# Interface edits in a nanobody designed against a BolA family transcriptional regulator

## Starting design

The starting design was a nanobody (VHH) modelled against a BolA family transcriptional regulator from Pseudomonadota. All structures and binding outcomes described here came from computational prediction rather than measurement. Residues are numbered sequentially along each chain, without an antibody numbering scheme.

Target sequence: MDQSKRLIAIEERLRESLSVELLEIADESHMHKGHPGAASGGSHFALTIAAREFDGITLVERHRLIYSALAEFIPADIHALRITIITTQNSSNRAN

Starting nanobody: EVQLQASGGGLVQAGGSLRLSCAASGRTGGLNAMAWFRQAPGKEREFVTAISLVLGTTSYTDSVKGRFTISRDNAKNTVYLEMNSLKPEDTAVYYCATGYPLNPERARREENMNYWGQGTQVTVSS

The predicted pose of the binder on its target:
């Protein structure tokens, strides 16, 4: 799967799985090329997300929902995922 | 790739109880909800209940609240529907479905469900 199709597929699955209020996905794979351990290329993503399902649950449970939504992409398509969760009281940026 | 086997239907008198099962097999990774829908003769298929396989949270249509209970056994990839105080209007083919939604409220919509079982007949006599 090429890199742009991978980004599209990840976004589509998140929107299928969650009632997304904010979603930004960035390809950070270029920041790890040439690094020891960067063998698979195109596998590092930064995700910023807010969703209604995050209301009233713990940070651990929010991460479980995200990883459950993306389960079929890990580890083959997503090697590393940096997650920023925007909290649910008003979808504003808040510390995790 | 995913097969759903619904079972446990039958004929029962009004006020009686039945327990339906839906067993999932095949490539079940990434499927996050199970739901029951039903279709009575001459009616459109309607939502009955759903459960999140991740959080265990549930949703019910109003007409079955307090009478029906959905539960799961993740070790067996199976969900159950306990139906109590059955009424003739509960007569329908009951279908189980699974899909990517993590929230049982999103699983209320047929278009959000990715795989469907063949259904099991429930008939409630007066």
């Amino acid at each position: 799967m090429d890199q742009s199709k991978r980004l599209i597929a990840i976004e589509e699955r998140l929107r299928e799985s969650l009632s997304v209020e904010l979603l930004e996905i960035a390809d950070e794979s270029h920041m790890h090329k040439g690094h020891p351990g960067a063998a698979s290329g195109g596998s590092h993503f930064a995700l910023t997300i807010a969703a209604r399902e995050f209301d009233g649950i713990t940070l651990v449970e929010r991460h479980r929902l995200i990883y459950s939504a993306l389960a079929e992409f890990i580890p083959a398509d997503i090697h590393a995922l940096r997650i920023t969760i925007i909290t649910t009281q008003n979808s504003s940026n808040r510390a995790n | 790739e995913v097969q759903l086997q619904a079972s446990g239907g039958g004929l029962v008198q009004a006020g009686g109880s039945l327990r339906l099962s839906c067993a999932a097999s095949g490539r079940t990774g990434g499927l996050n909800a199970m739901a029951w829908f039903r279709q009575a003769p001459g009616k459109e298929r309607e939502f009955v209940t759903a459960i999140s396989l991740v959080l265990g949270t549930t949703s019910y249509t109003d007409s079955v609240k307090g009478r029906f209970t959905i539960s799961r056994d993740n070790a067996k990839n199976t969900v159950y529907l306990e139906m109590n105080s059955l009424k003739p209007e509960d007569t329908a083919v009951y279908y189980c479905a699974t899909g990517y939604p993590l929230n049982p409220e999103r699983a209320r919509r047929e278009e959000n469900m990715n795989y469907w079982g063949q259904g099991t007949q429930v008939t409630v006599s007066s």

The nanobody sat across two helical stretches of the target and an adjoining loop. In CDR3, Y100 lay against target R13 and E16, while L102 contacted target S17, L18, L65 and A69. Both made backbone hydrogen bonds to target S17. N103 hydrogen-bonded to target E53, and R106 touched target L18 and bonded to the backbone of target R15 and E16. In CDR2, V54 and L55 rested on target L65, and the V54 backbone bonded to target R64.

Each trial edited the template, meaning the best design so far, and was compared with it. Edits were carried forward only where stated.

## Trial 1: Y100Q

Y100Q replaced the CDR3 ring that lay against target R13 and E16. The edit was predicted to destabilize the complex greatly, and no reliable pose emerged. Glutamine probably offered too little surface to cover these long target side chains.

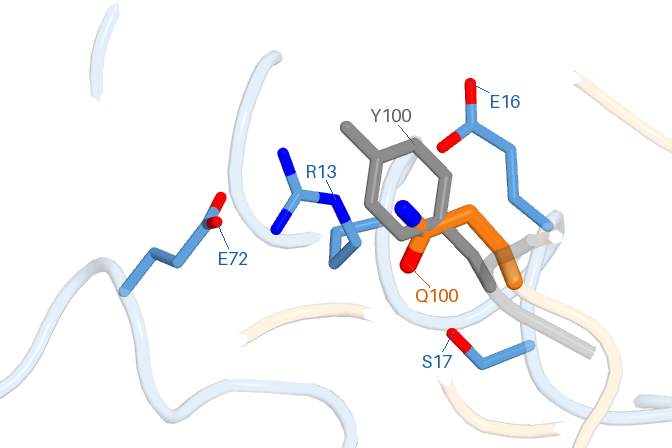
Y100Q beside target R13, E16, S17 and E72, with the old side chain gray, the new one orange and target residues blue. Dashes in these pictures mark polar contacts in a single prediction; the description keeps to bonds found in a majority of the models.

## Trial 2: G30R+P101F

G30 in CDR1 had grazed target S68, A71 and E72, and P101 in CDR3 had grazed target E16 and S17. By the score, G30R+P101F was far inferior. Its placement was uncertain, and either large side chain could have crowded the interface.

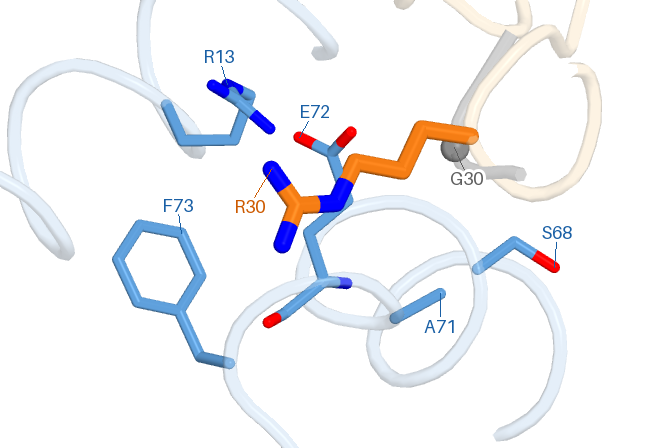
G30R near target S68, A71 and E72, with the variant superimposed on the earlier design's pose.

## Trial 3: G29R+L55N

G29R added a long, charged side chain where CDR1 brushed target E72, and L55N made a CDR2 contact with target L65 polar. The pair was predicted to destabilize the complex severely, leaving no dependable pose. Lost hydrophobic contact or added bulk may have been responsible.

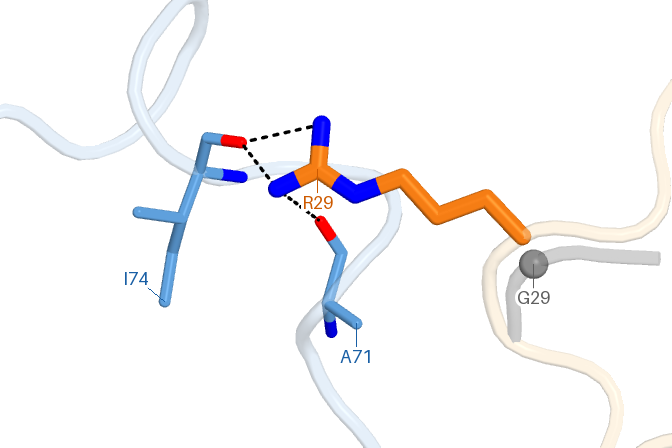
G29R with target A71 and I74.

## Trial 4: N32S+L102H

N32 in CDR1 had lightly touched target S68 and A69, while L102 sat among target S17, L18, L65 and A69. N32S+L102H was inferior by the score and could not be placed confidently. A polar ring plausibly suited the largely nonpolar leucine site poorly, although N32S may also have contributed.

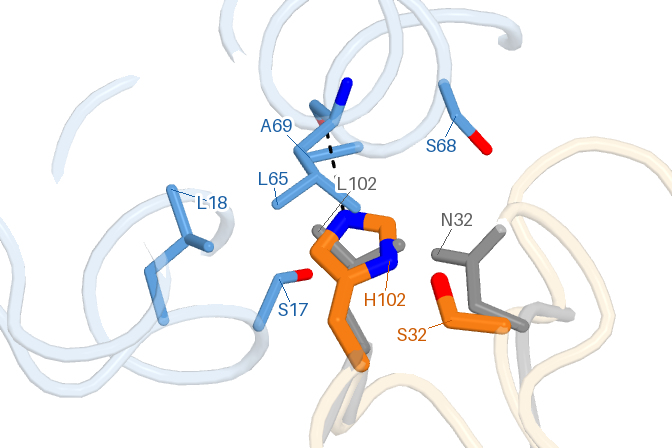
L102H and N32S with target S17, L18, L65, S68 and A69.

## Trial 5: P101T

P101T exchanged the proline skimming target E16 and S17 for a small polar residue. The predicted stability was essentially unchanged, and the template was retained. T101 touched the same residues just as lightly. Elsewhere, binder R27 formed a salt bridge with target E72, N32 bonded to the target S68 backbone, and V54 contacted target R64, all without net benefit. The proline ring itself appeared dispensable.

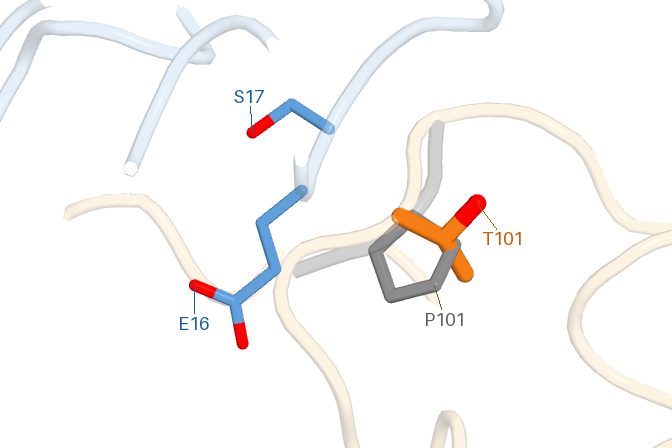
P101T next to target E16 and S17.

## Trial 6: P101A+L102F

P101A trimmed the residue near target E16 and S17, and L102F enlarged the one between target L18 and L65. Together they were predicted to destabilize the complex, and the pose was unresolved. Since position 101 had tolerated threonine, a poorly fitting phenylalanine was the likelier cause.

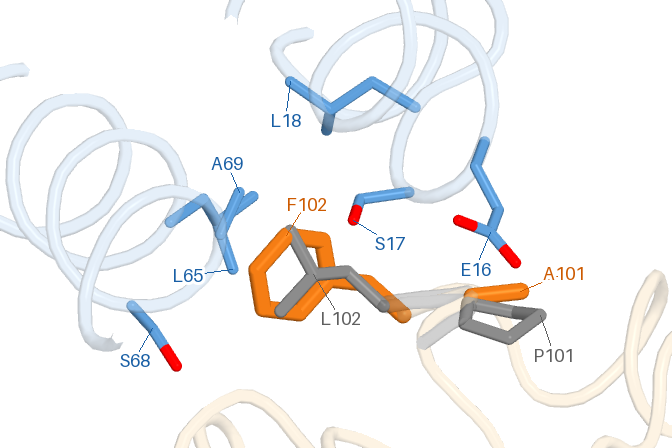
L102F and P101A with target E16, S17, L18, L65 and A69.

## Trial 7: L55M+Y100Q

L55M altered a hydrophobic contact with target L65, while Y100Q again removed the ring from target R13 and E16. The variant was far inferior by the score and lacked a trustworthy pose. Y100Q had behaved this way alone, so little could be inferred about methionine.

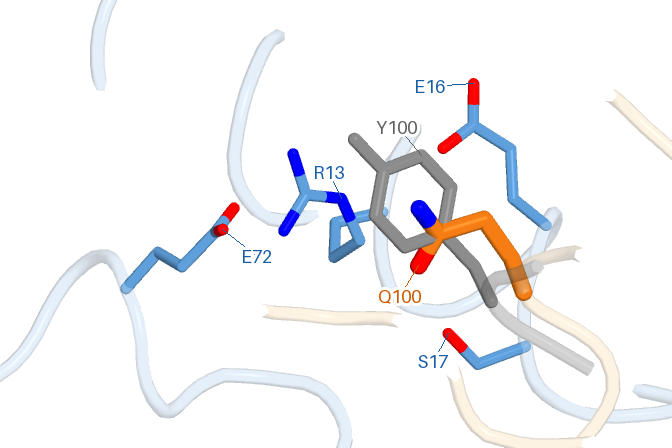
Y100Q with target R13, E16, S17 and E72.

## Trial 8: Y100K+P101Y

Y100K placed a positive charge at the contact with target R13 and E16, and P101Y put a ring where proline had brushed target E16 and S17. A large destabilization was predicted, with no settled pose. Lysine's narrow chain may have covered the site poorly, or tyrosine may have crowded position 101.

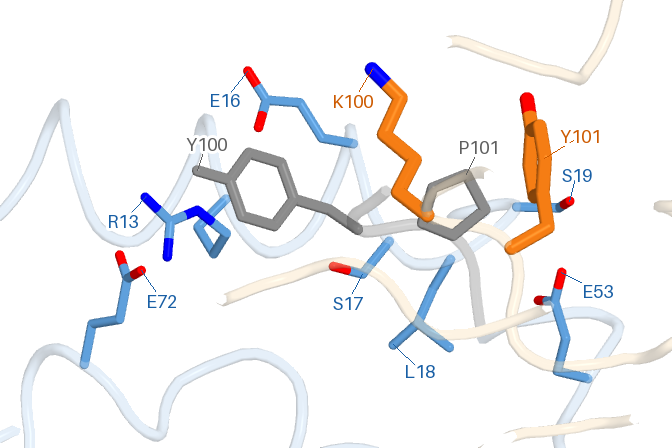
Y100K and P101Y near target R13, E16, S17, L18 and E72.

## Trial 9: N32T

N32T changed the CDR1 asparagine at the edge of target S68 and A69. This edit alone was inferior by the score and gave no reliable placement. The light original contacts did not explain the result, though a shorter, branched side chain might have disturbed the loop.

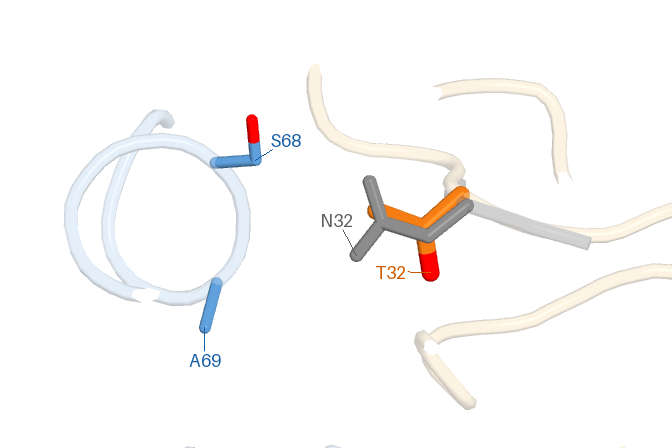
N32T beside target S68 and A69.

## Trial 10: Y100R

Y100R substituted arginine for the tyrosine lying on target R13 and E16. It was predicted to stabilize the complex and became the template. R100 kept both contacts and the backbone bond to target S17, and added salt bridges to target E16 and E72. Binder R106 gained a bond to the target L18 backbone, while N103 lost its bond to target E53. The broad guanidinium group probably replaced the ring's surface, with the salt bridges offsetting repulsion from target R13.

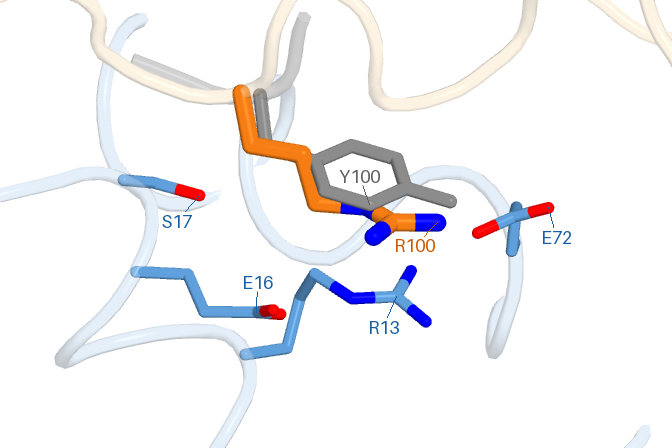
Y100R among target R13, E16, S17 and E72.

## Trial 11: L102N+R106K

In the template, L102 contacted target S17, L18 and L65, and R106 bonded to the backbone of target E16 and L18. L102N+R106K was predicted to destabilize the complex. N102 kept its backbone bond to target S17 and its contact with L65, but no longer packed against S17 or L18. K106 bonded to the target R15 backbone instead. New bonds from binder N32 to target S68 and from N103 to target E53 apparently could not make up for the reduced packing.

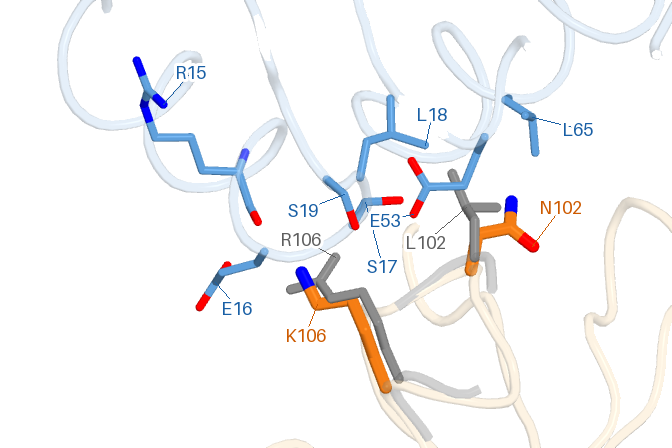
R106K and L102N with target R15, E16, S17, L18 and L65.

## Trial 12: A33S+R100H

A33 in CDR1 had no persistent target contact, whereas R100 lay on target R13 and formed salt bridges with target E16 and E72. A33S+R100H proved superior by the score, and both edits were carried forward. H100 still covered target R13 and E16, without the salt bridges or the backbone bond to S17. S33 made no steady contact, but neighboring N32 bonded to the target S68 backbone. A mostly neutral ring may have relieved the repulsion, or serine may have adjusted CDR1.

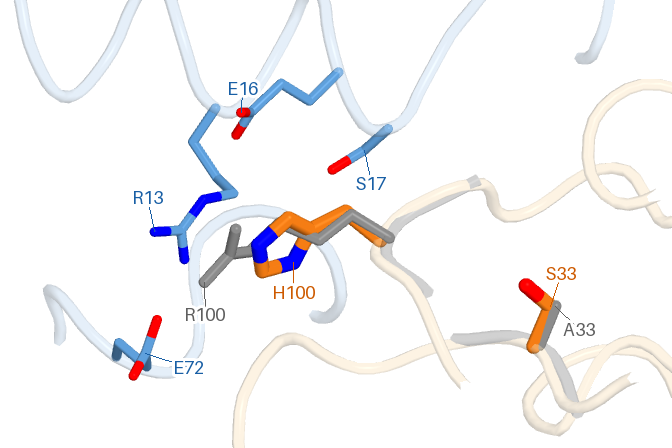
R100H and A33S, shown with target R13, E16, S17 and E72.

## Trial 13: P101W

P101W introduced the largest side chain at the light contact with target E16 and S17. The result was far inferior by the score. W101 still only skimmed those residues. Binder H100, R106 and N114 gained hydrogen bonds to target S17, S19 and E16, respectively, while N32 and R106 lost theirs to the backbone of target S68 and R15. These shifts did not explain so large an effect, but suggested that the indole displaced its neighbors without adding useful packing.

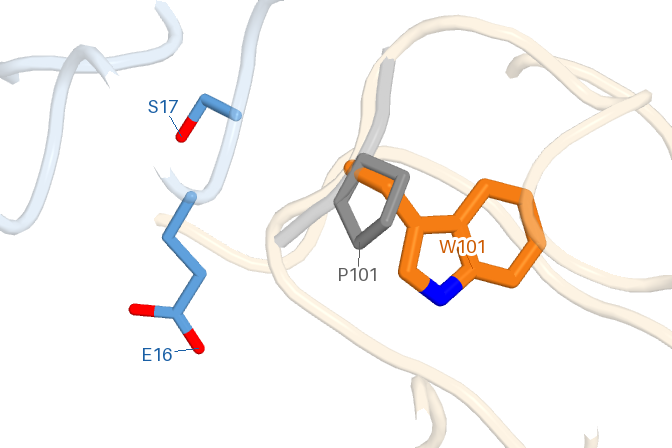
P101W beside target E16 and S17.

## Trial 14: G29A+R106M

G29 had grazed target E72, and R106 bonded to the backbone of target R15, E16 and L18. G29A+R106M was predicted to stabilize the complex, and the pair entered the template. A29 rested on target A71, and M106 lay against target S17 and L18. Binder H100 regained its backbone bond to target S17, and N103 its bond to target E53. Nonpolar packing seemed to outweigh arginine's lost hydrogen bonds, although neither edit was tested alone.

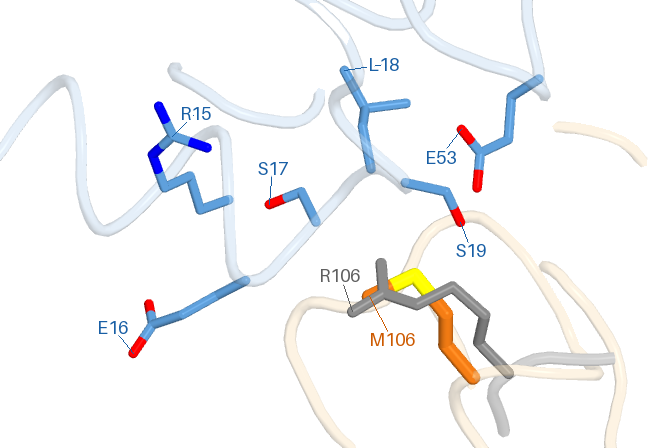
R106M with target R15, E16, S17, L18 and E53.

## Trial 15: A29W+L102G

A29W enlarged the contact with target A71, and L102G removed the side chain touching target S17, L18 and L65. The prediction was a sharply destabilized complex. W29 lay on target R13 and E16 instead, while G102 lost the backbone bond to target S17 and only brushed E53 and L65. Binder V54 regained its bond to target R64, but N32 lost its bond to target S68 and M106 left target S17. The nanobody had probably shifted, through lost anchoring, added bulk or both.

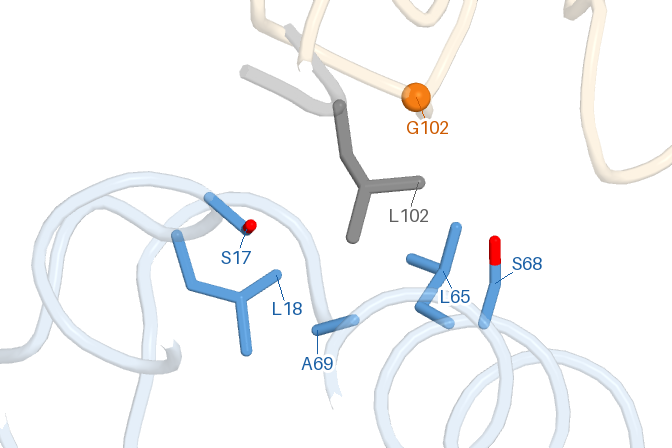
L102G with target S17, L18, L65, S68 and A69.

## Trial 16: L102F+N103Y

L102F+N103Y put aromatic rings in place of the leucine between target L18 and L65 and the asparagine bonded to target E53. By the score it was greatly inferior, and its pose was uncertain. Adjacent rings may have overfilled the site, and tyrosine may have been too long to preserve the hydrogen bond.

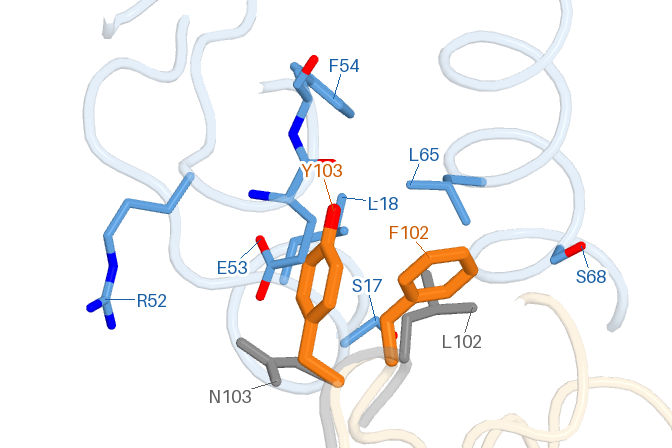
L102F and N103Y near target S17, L18, E53 and L65, with the variant overlaid on the earlier design's pose.

## Trial 17: L102Y+M106L

L102 and M106 both contacted target S17 and L18, with L102 also reaching L65. L102Y+M106L was predicted to destabilize the complex strongly and yielded no convincing pose. Tyrosine was probably too bulky, though the branched L106 may also have lacked methionine's reach.

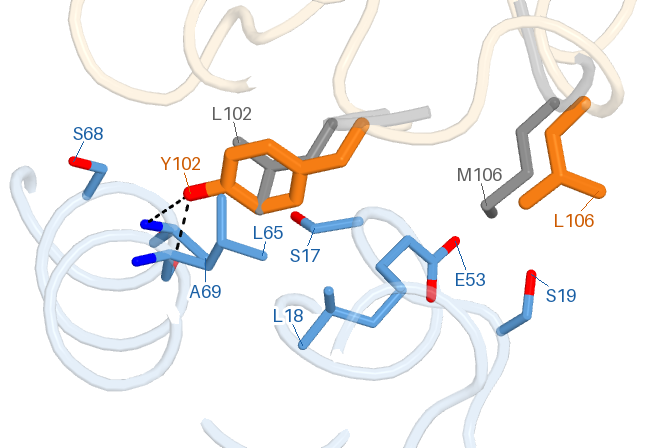
L102Y and M106L with target S17, L18, S19 and L65.

## Best design

The best design came from trial 14 and carried G29A+A33S+Y100H+R106M. It was far superior to the start by the score, and its interface was predicted with confidence.

Final nanobody: EVQLQASGGGLVQAGGSLRLSCAASGRTAGLNSMAWFRQAPGKEREFVTAISLVLGTTSYTDSVKGRFTISRDNAKNTVYLEMNSLKPEDTAVYYCATGHPLNPEMARREENMNYWGQGTQVTVSS

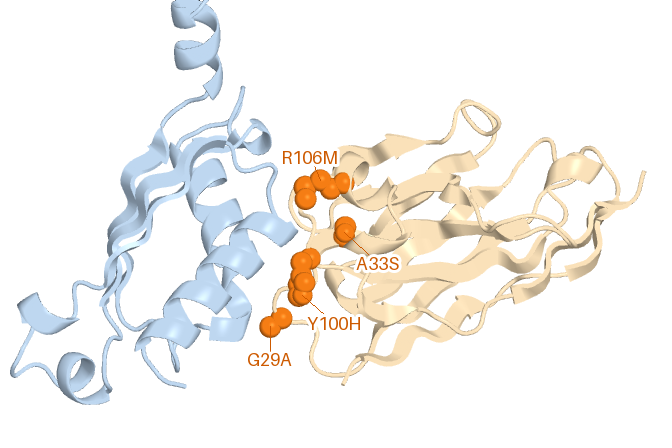
The final complex, with the target pale blue, the nanobody pale orange and side chains differing from the start as orange spheres.

## What the predictions favor

The predictions favored a CDR3 anchored by backbone hydrogen bonds to target S17, with L102 between target L18 and L65. Every variant replacing this leucine with an aromatic residue, a polar residue or glycine was inferior, although each carried a second edit. At binder position 100, a ring or guanidinium group suited target R13 and E16, whereas glutamine did not. The best design used histidine there and needed no salt bridge.

Around this core, the favored arrangement had M106 against target S17 and L18, N103 bonded to target E53, and hydrophobic V54 and L55 on target L65. In CDR1, it had a small A29 on target A71 and N32 bonded to the target S68 backbone. A29, S33, H100 and M106 each arrived with another edit, so their individual contributions remained uncertain.

The predictions argued against threonine at binder position 32 and bulk at 101, where proline or threonine sufficed. On evidence from paired edits only, they also disfavored large residues at 29, 30 and 103, and asparagine at 55. Overall, they favored close-fitting side chains of moderate size over added bulk.